Engineer: The target is an Smr domain-containing protein, possibly just one domain of it: MSSHILDLHGYRHHEVDLAVENFIYLNQEEMPLTIICGNSEKMLSLVRIVLDRSNAEYYDGEGYEYGQIKVHRLI

The starting nanobody, numbered sequentially like the target, is: EVKLVESGGGLVQPGGSLRLSCAASGSSSRLLIMGWYRQTPGKQRDLVADITLLGSTYYGDSVKGRFTISRDNTKNTVYLQMNSLKPEDTAVYYCYGRGPVGAEYWGQGTQVTVSS

Structure prediction before any mutation:
């Protein structure tokens, strides 16, 4: 199992907060991490809210990586 | 492949208690979320409770204060302590697991019946 990827396809919205926070704290020794949000702007927004709340440094994927968020460190 | 096996269901009187268990096996990967849903005939499955690897919990409104979810990560097992049971809690309870790479796993279900 790759510990560098959290794929949120099929996740319910209440699961997103729980999953993202746990994933980044459990795997912070293995950053950068990738969170796959799909083509949903709503999912991207939910993830950014959690990452902002967690004081994470992250960047949106570009081009063919649109819909991914790369988490580089916890501040 | 993850396999989820529930136990602990049964018949109990109103006001009673039951403890459900669900063990995950077959994968070296730990499930990020484990939990319980329940279903009565003709209705959608309803969230009962979820718990994460770090212990964060989420409860359905109808069970808050009466049910407690817990998790033993060394055994890959989730538990549901159900107190103050009501006839409305009668349902098939399904163990549920969510992996970090999209995968969703379900047990076969265990019947809980609350009746006098």
């Amino acid at each position: 199992m790759s510990s560098h990827i959290l794929d949120l396809h099929g996740y319910r919205h209440h699961e997103v907060d729980l999953a993202v926070e746990n994933f980044i704290y459990l795997n912070q020794e293995e950053m950068p991490l990738t969170i796959i949000c799909g083509n949903s702007e709503k999912m991207l927004s939910l993830v950014r809210i959690v990452l902002d709340r967690s004081n994470a440094e992250y960047y949106d994927g570009e081009g063919y990586e649109y819909g991914q968020i790369k988490v580089h460190r916890l501040i | 492949e993850v396999k989820l096996v529930e136990s602990g269901g049964g018949l109990v009187q109103p006001g009673g208690s039951l403890r459900l268990s669900c063990a995950a096996s077959g994968s070296s990967s730990r499930l990020l979320i484990m939990g319980w849903y329940r279903q009565t005939p003709g209705k959608q499955r309803d969230l009962v409770a979820d718990i994460t690897l770090l212990g964060s919990t989420y409860y359905g409104d109808s069970v808050k204060g009466r049910f407690t979810i817990s998790r033993d990560n060394t055994k890959n097992t989730v538990y549901l302590q159900m107190n103050s049971l009501k006839p409305e809690d009668t349902a098939v309870y399904y163990c549920y697991g969510r992996g970090p790479v999209g995968a969703e796993y379900w047990g076969q279900g265990t019947q809980v019946t609350v009746s006098s």

Analyst: All structures and binding effects here are predicted rather than measured.

Engineer: The first candidate is G99A, in the binder's CDR3, where the glycine backbone hydrogen-bonds to target Y11. Does it make the binder less effective?

Analyst: No, it is predicted to bind better and becomes the baseline. The backbone bond stays, and binder V101 gains contact with target I5, though binder Y96 loses its bond to target R12. Alanine may restrain the loop in a useful shape.

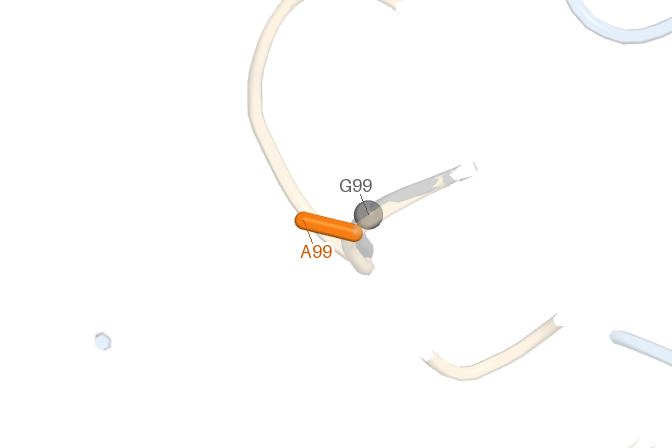
G99A, with no target residue near enough to draw; close-ups show old side chains in gray, new ones in orange and target residues in blue. Each close-up shows one of several predicted models, with close polar atoms joined by dashes; the text goes by what most predictions agree on, which may be fewer bonds.

Engineer: Next is T52L in CDR2. The threonine touches target L18 and hydrogen-bonds to target N22. True or false: binding changes very little.

Analyst: False; predicted binding improves, so L52 is kept. Leucine gives up the hydrogen bond but touches L18, A19 and N22 on the target helix. Binder I33 reaches target Y11, and binder Y96 regains R12. A larger nonpolar side chain probably fits this surface better.

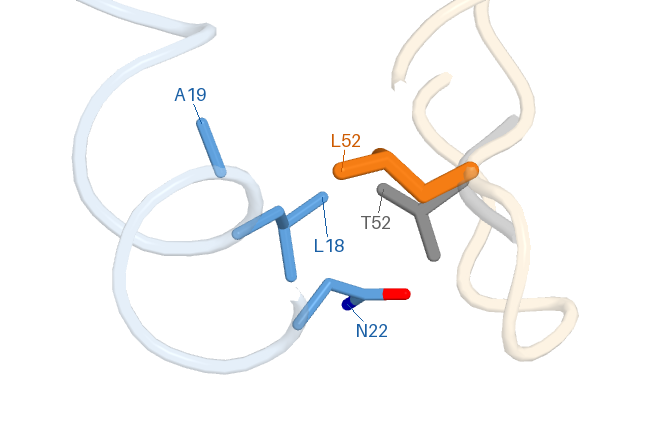
T52L beside target L18, A19 and N22.

Engineer: Binder E104, in CDR3, forms a salt bridge with target R12. What is the net effect of E104M?

Analyst: A large predicted loss. Methionine only grazes target E15, and binder Y96 also lets go of R12. That arginine seems to need its negatively charged partner.

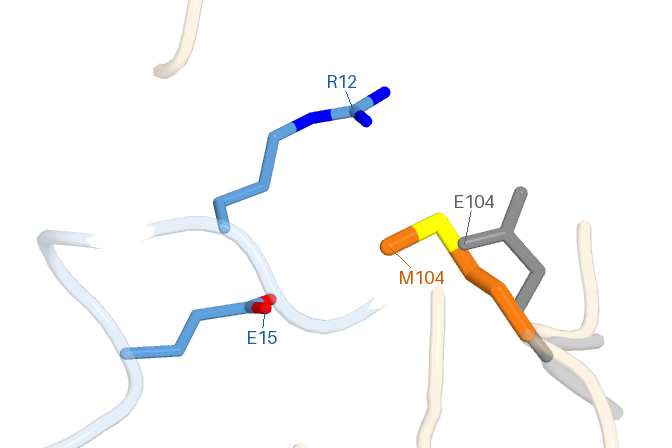
E104M with target R12 and E15.

Engineer: In CDR2, L53 rests against target L26, and S56 against target L18. Is L53H+S56G likely to be harmful?

Analyst: Yes, the prediction is weaker binding. Histidine keeps the L26 contact and adds a backbone bond to target N22, while glycine nearly loses L18. Poorer nonpolar packing could be the cause, but either mutation might be responsible.

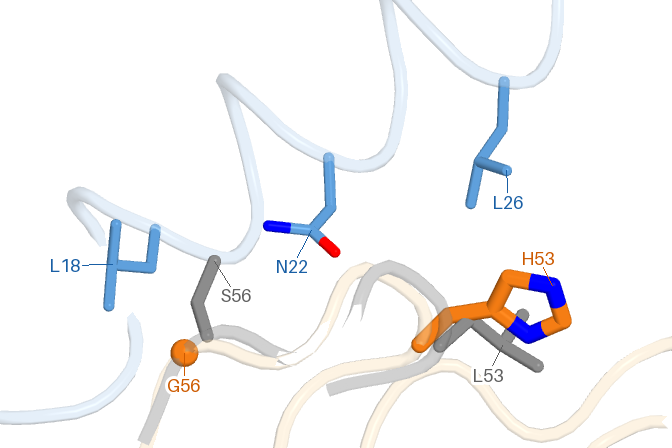
L53H+S56G near target L18, N22 and L26.

Engineer: Now L54F+S56T. Binder L54 touches target N22 and L26, with a backbone bond to N22, and S56 touches target L18. Does the binder become less sticky?

Analyst: Yes, far less in the prediction, with no reliable bound arrangement to inspect. The phenyl ring may crowd the helix, but this pair cannot separate the two mutations.

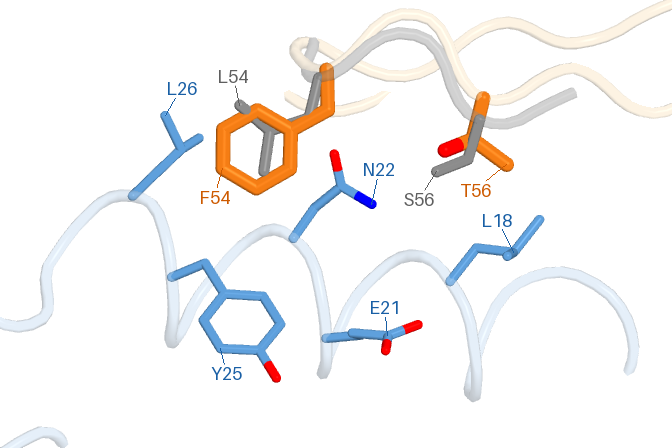
L54F+S56T with target L18, E21, N22, Y25 and L26.

Engineer: Binder P100, in CDR3, shares a backbone hydrogen bond with target D7. Does P100F make binding less effective?

Analyst: No, more effective by prediction, and it joins the baseline. Phenylalanine preserves that bond and reaches target F23 and L26, while binder L32 gains contact with target Y11. The ring plausibly covers a hydrophobic patch that proline leaves open.

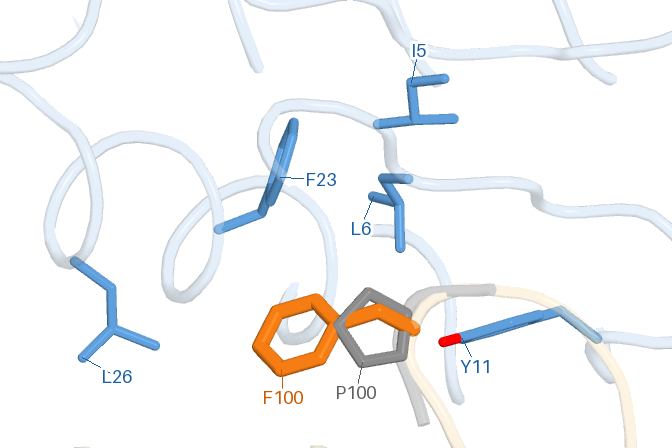
P100F among target I5, L6, Y11, F23 and L26.

Engineer: Binder R98, also in CDR3, bonds to the target's G10 backbone, lies against Y11 and forms a salt bridge with E15, despite the like charge of R12 nearby. True or false: R98Y makes little difference.

Analyst: False; predicted binding deteriorates sharply, and the complex cannot be modelled with confidence. Tyrosine lacks the charge to pair with E15, which is a likely reason.

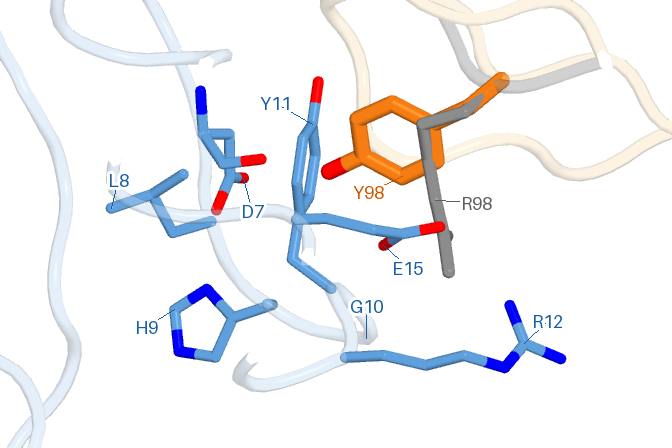
R98Y laid onto the baseline's pose, with target D7, L8, H9, G10, Y11, R12 and E15.

Engineer: What is the net effect of F100A, replacing the binder ring that touches target F23 and L26?

Analyst: A net loss in predicted binding. Alanine keeps the bond to target D7 and touches L6 and F23, but not L26. Binder L32 loses target Y11, and binder V101 loses D7. A methyl group probably fills too little space.

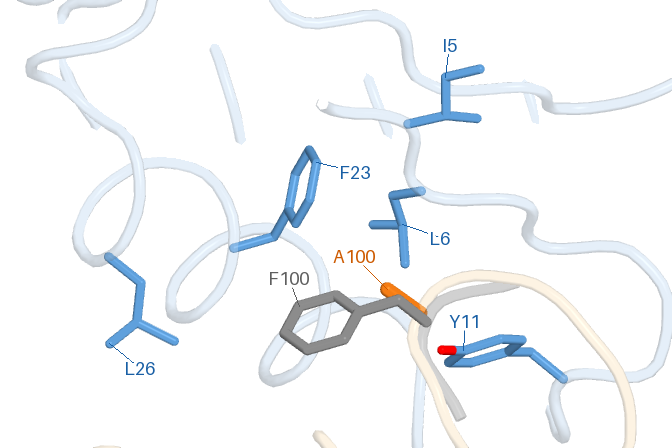
F100A with target I5, L6, Y11, F23 and L26.

Engineer: In the current baseline, S56 touches target L18 and hydrogen-bonds to N22, while CDR2 neighbor Y58 lies against target H14. Is S56F+Y58H likely to hurt?

Analyst: Yes, it is predicted to hurt badly, leaving no trustworthy binding geometry. Phenylalanine cannot make serine's hydrogen bond, and histidine offers less surface than tyrosine. Either could matter.

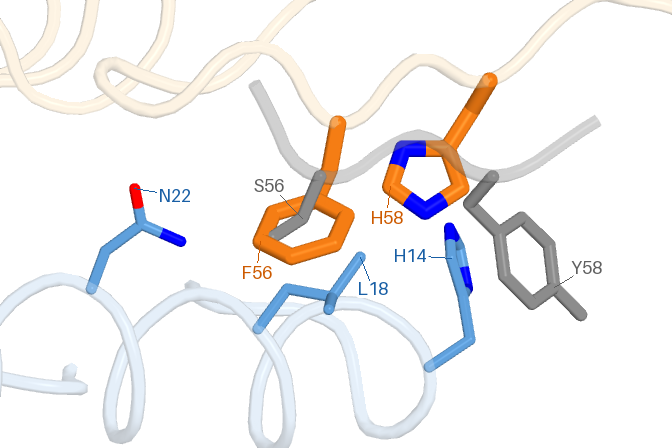
S56F+Y58H beside target H14, L18 and N22.

Engineer: Binder L53 contacts target L26. With L53S, is the binder less sticky?

Analyst: Yes, less sticky as modelled. Serine still touches L26, so the contacts alone don't explain it. A small polar group presumably shields that leucine less well.

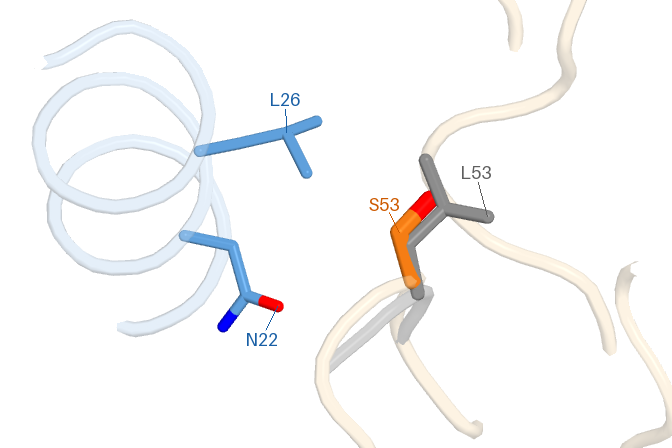
L53S with target N22 and L26.

Engineer: Next comes L54G+R98K. Binder L54 meets target N22 and L26, and R98 engages target G10, Y11 and E15. Is binding less effective?

Analyst: Yes, predicted binding is much weaker, and the binder's placement becomes uncertain. Glycine removes a nonpolar side chain, while lysine keeps the charge but lacks arginine's flat, hydrogen-bonding tip. The blame cannot be assigned to just one.

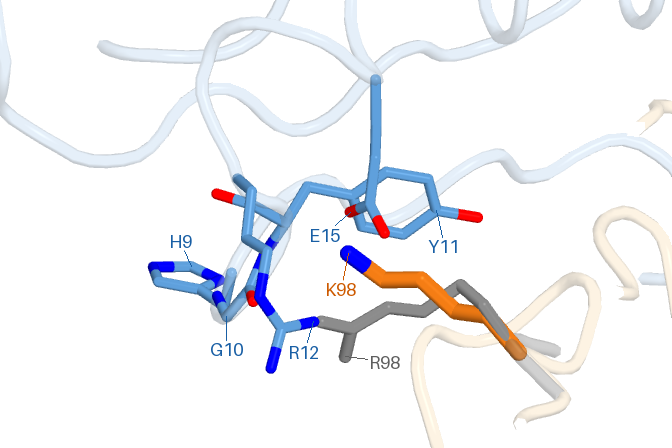
R98K laid onto the baseline's pose, with target H9, G10, Y11, R12 and E15.

Engineer: Back to binder F100, which sits against target F23 and L26. True or false: F100S changes binding very little.

Analyst: False; binding is expected to weaken. Like alanine, serine keeps the target D7 bond and touches L6 and F23, while the L26 contact and binder L32's contact with target Y11 disappear. Both results suggest that bulk matters here.

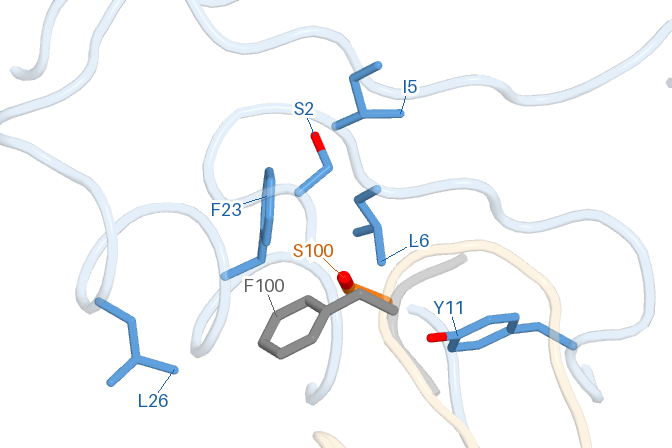
F100S with target S2, I5, L6, Y11, F23 and L26.

Engineer: What is the net effect of R98A, shortening the binder side chain that meets target G10, Y11 and E15?

Analyst: A large computed loss, with no dependable model of the complex. Alanine adds no bulk, so crowding is an unlikely cause. Together with R98Y, this suggests arginine's own interactions are needed.

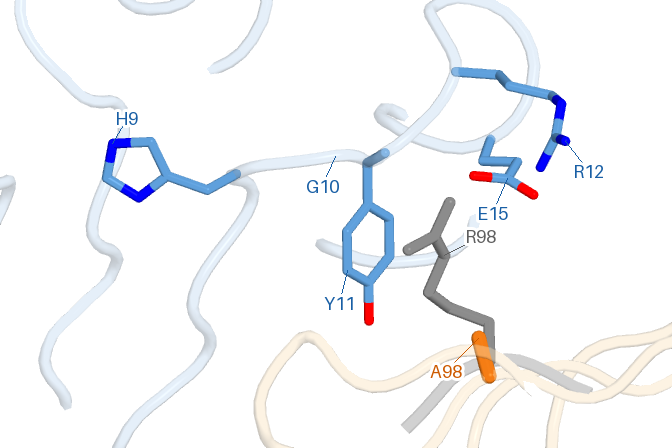
R98A laid onto the baseline's pose, with target H9, G10, Y11, R12 and E15.

Engineer: Binder S56 touches target L18 and bonds to N22, and V101 in CDR3 touches target D7. Is S56T+V101N likely to be harmful?

Analyst: No, it is predicted to help, and both mutations enter the baseline. Threonine keeps the N22 bond but leaves L18, which binder Y58 now contacts. Asparagine only brushes D7, and binder L52 loses target A19. These shifts don't clearly explain the gain or show which mutation earns it. They do show T56 can be accommodated, making F54 the likelier problem in L54F+S56T.

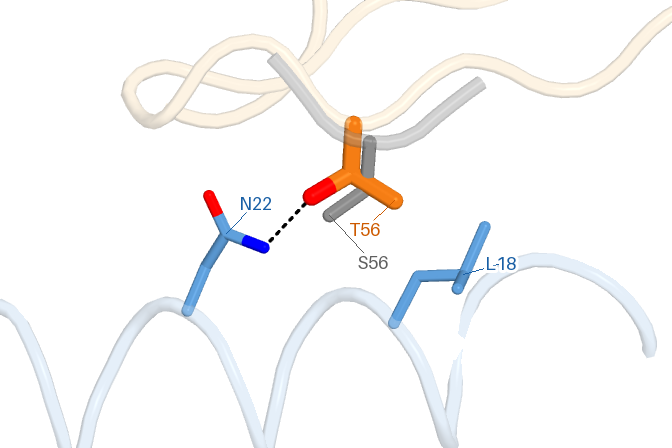
S56T beside target L18 and N22.

Engineer: Binder G102, in CDR3, has a backbone hydrogen bond with target D7's backbone. Does G102Y make the binder less sticky?

Analyst: Yes, far less, according to the prediction. Tyrosine touches target H9, but the D7 bond goes, as does binder L32's contact with target Y11. The loop may need glycine's small size or flexibility to lie this close.

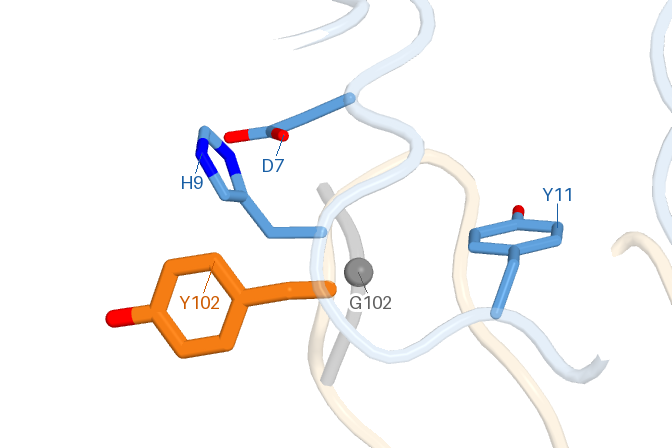
G102Y with target D7, H9 and Y11.

Engineer: Binder L52 now touches target L18 and N22. Does reverting it with L52T make binding less effective?

Analyst: Yes, predicted binding drops. Threonine retains both contacts and restores its hydrogen bond to N22, yet binder L32 and I33 both lose target Y11. Leucine seems to support the surrounding packing, and that apparently outweighs the bond.

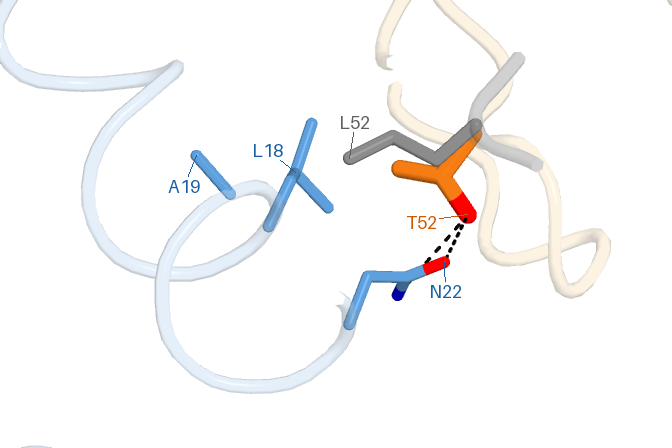
L52T beside target L18, A19 and N22.

Engineer: Binder N101 makes only faint contact with target D7. True or false: N101I changes binding very little.

Analyst: True; predicted binding is about the same, so N101 stays. Isoleucine makes fuller contact with D7 to no evident benefit. The position seems tolerant, hinting without proof that T56 drives the gain from S56T+V101N.

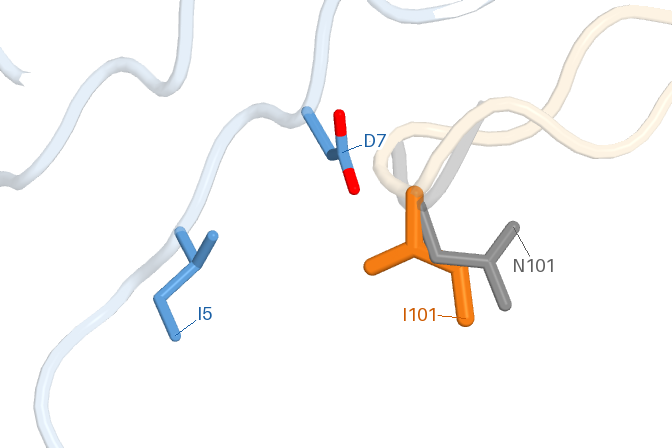
N101I near target I5 and D7.

Engineer: Which design comes out best overall?

Analyst: The one carrying T52L+S56T+G99A+P100F+V101N, with a confidently modelled interface and far better predicted binding than the start: EVKLVESGGGLVQPGGSLRLSCAASGSSSRLLIMGWYRQTPGKQRDLVADILLLGTTYYGDSVKGRFTISRDNTKNTVYLQMNSLKPEDTAVYYCYGRAFNGAEYWGQGTQVTVSS

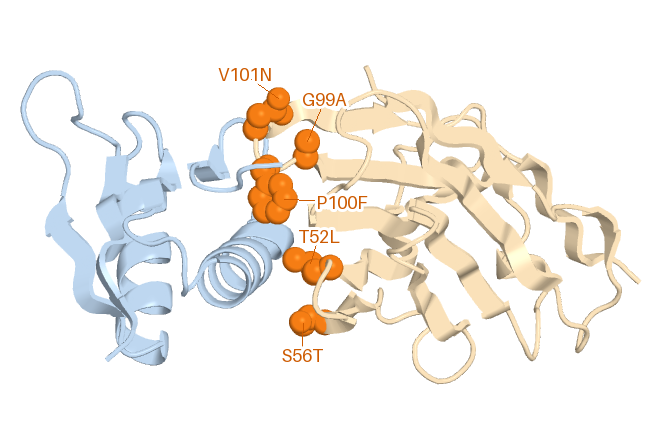
The final complex, with the target in pale blue, the binder in pale orange and side chains that differ from the start as orange spheres.

Engineer: So what does this target want from a binder?

Analyst: At the target's G10 to E15 stretch, the predictions favor complementary charges: binder R98 for target E15 and the G10 backbone, and binder E104 for target R12. Binder Y37 and Y96 also hydrogen-bond to R12, though neither is varied here. Along target D7 and Y11, they favor backbone bonds from CDR3, with alanine at binder position 99 and glycine at 102.

On the target helix, they favor nonpolar bulk: binder L52 against L18, L53 against L26 and F100 against F23. Binder L54, T56 and Y58 complete that face, with T56 bonding to target N22, although their evidence comes only from paired mutations. Binder position 101 accepts either asparagine or isoleucine.

The predictions argue against removing the charge at 98 or 104, putting a bulky residue at 102, or shrinking 52, 53 or 100. Aromatic rings at 54 and 56 are also suspect, though neither is tested alone.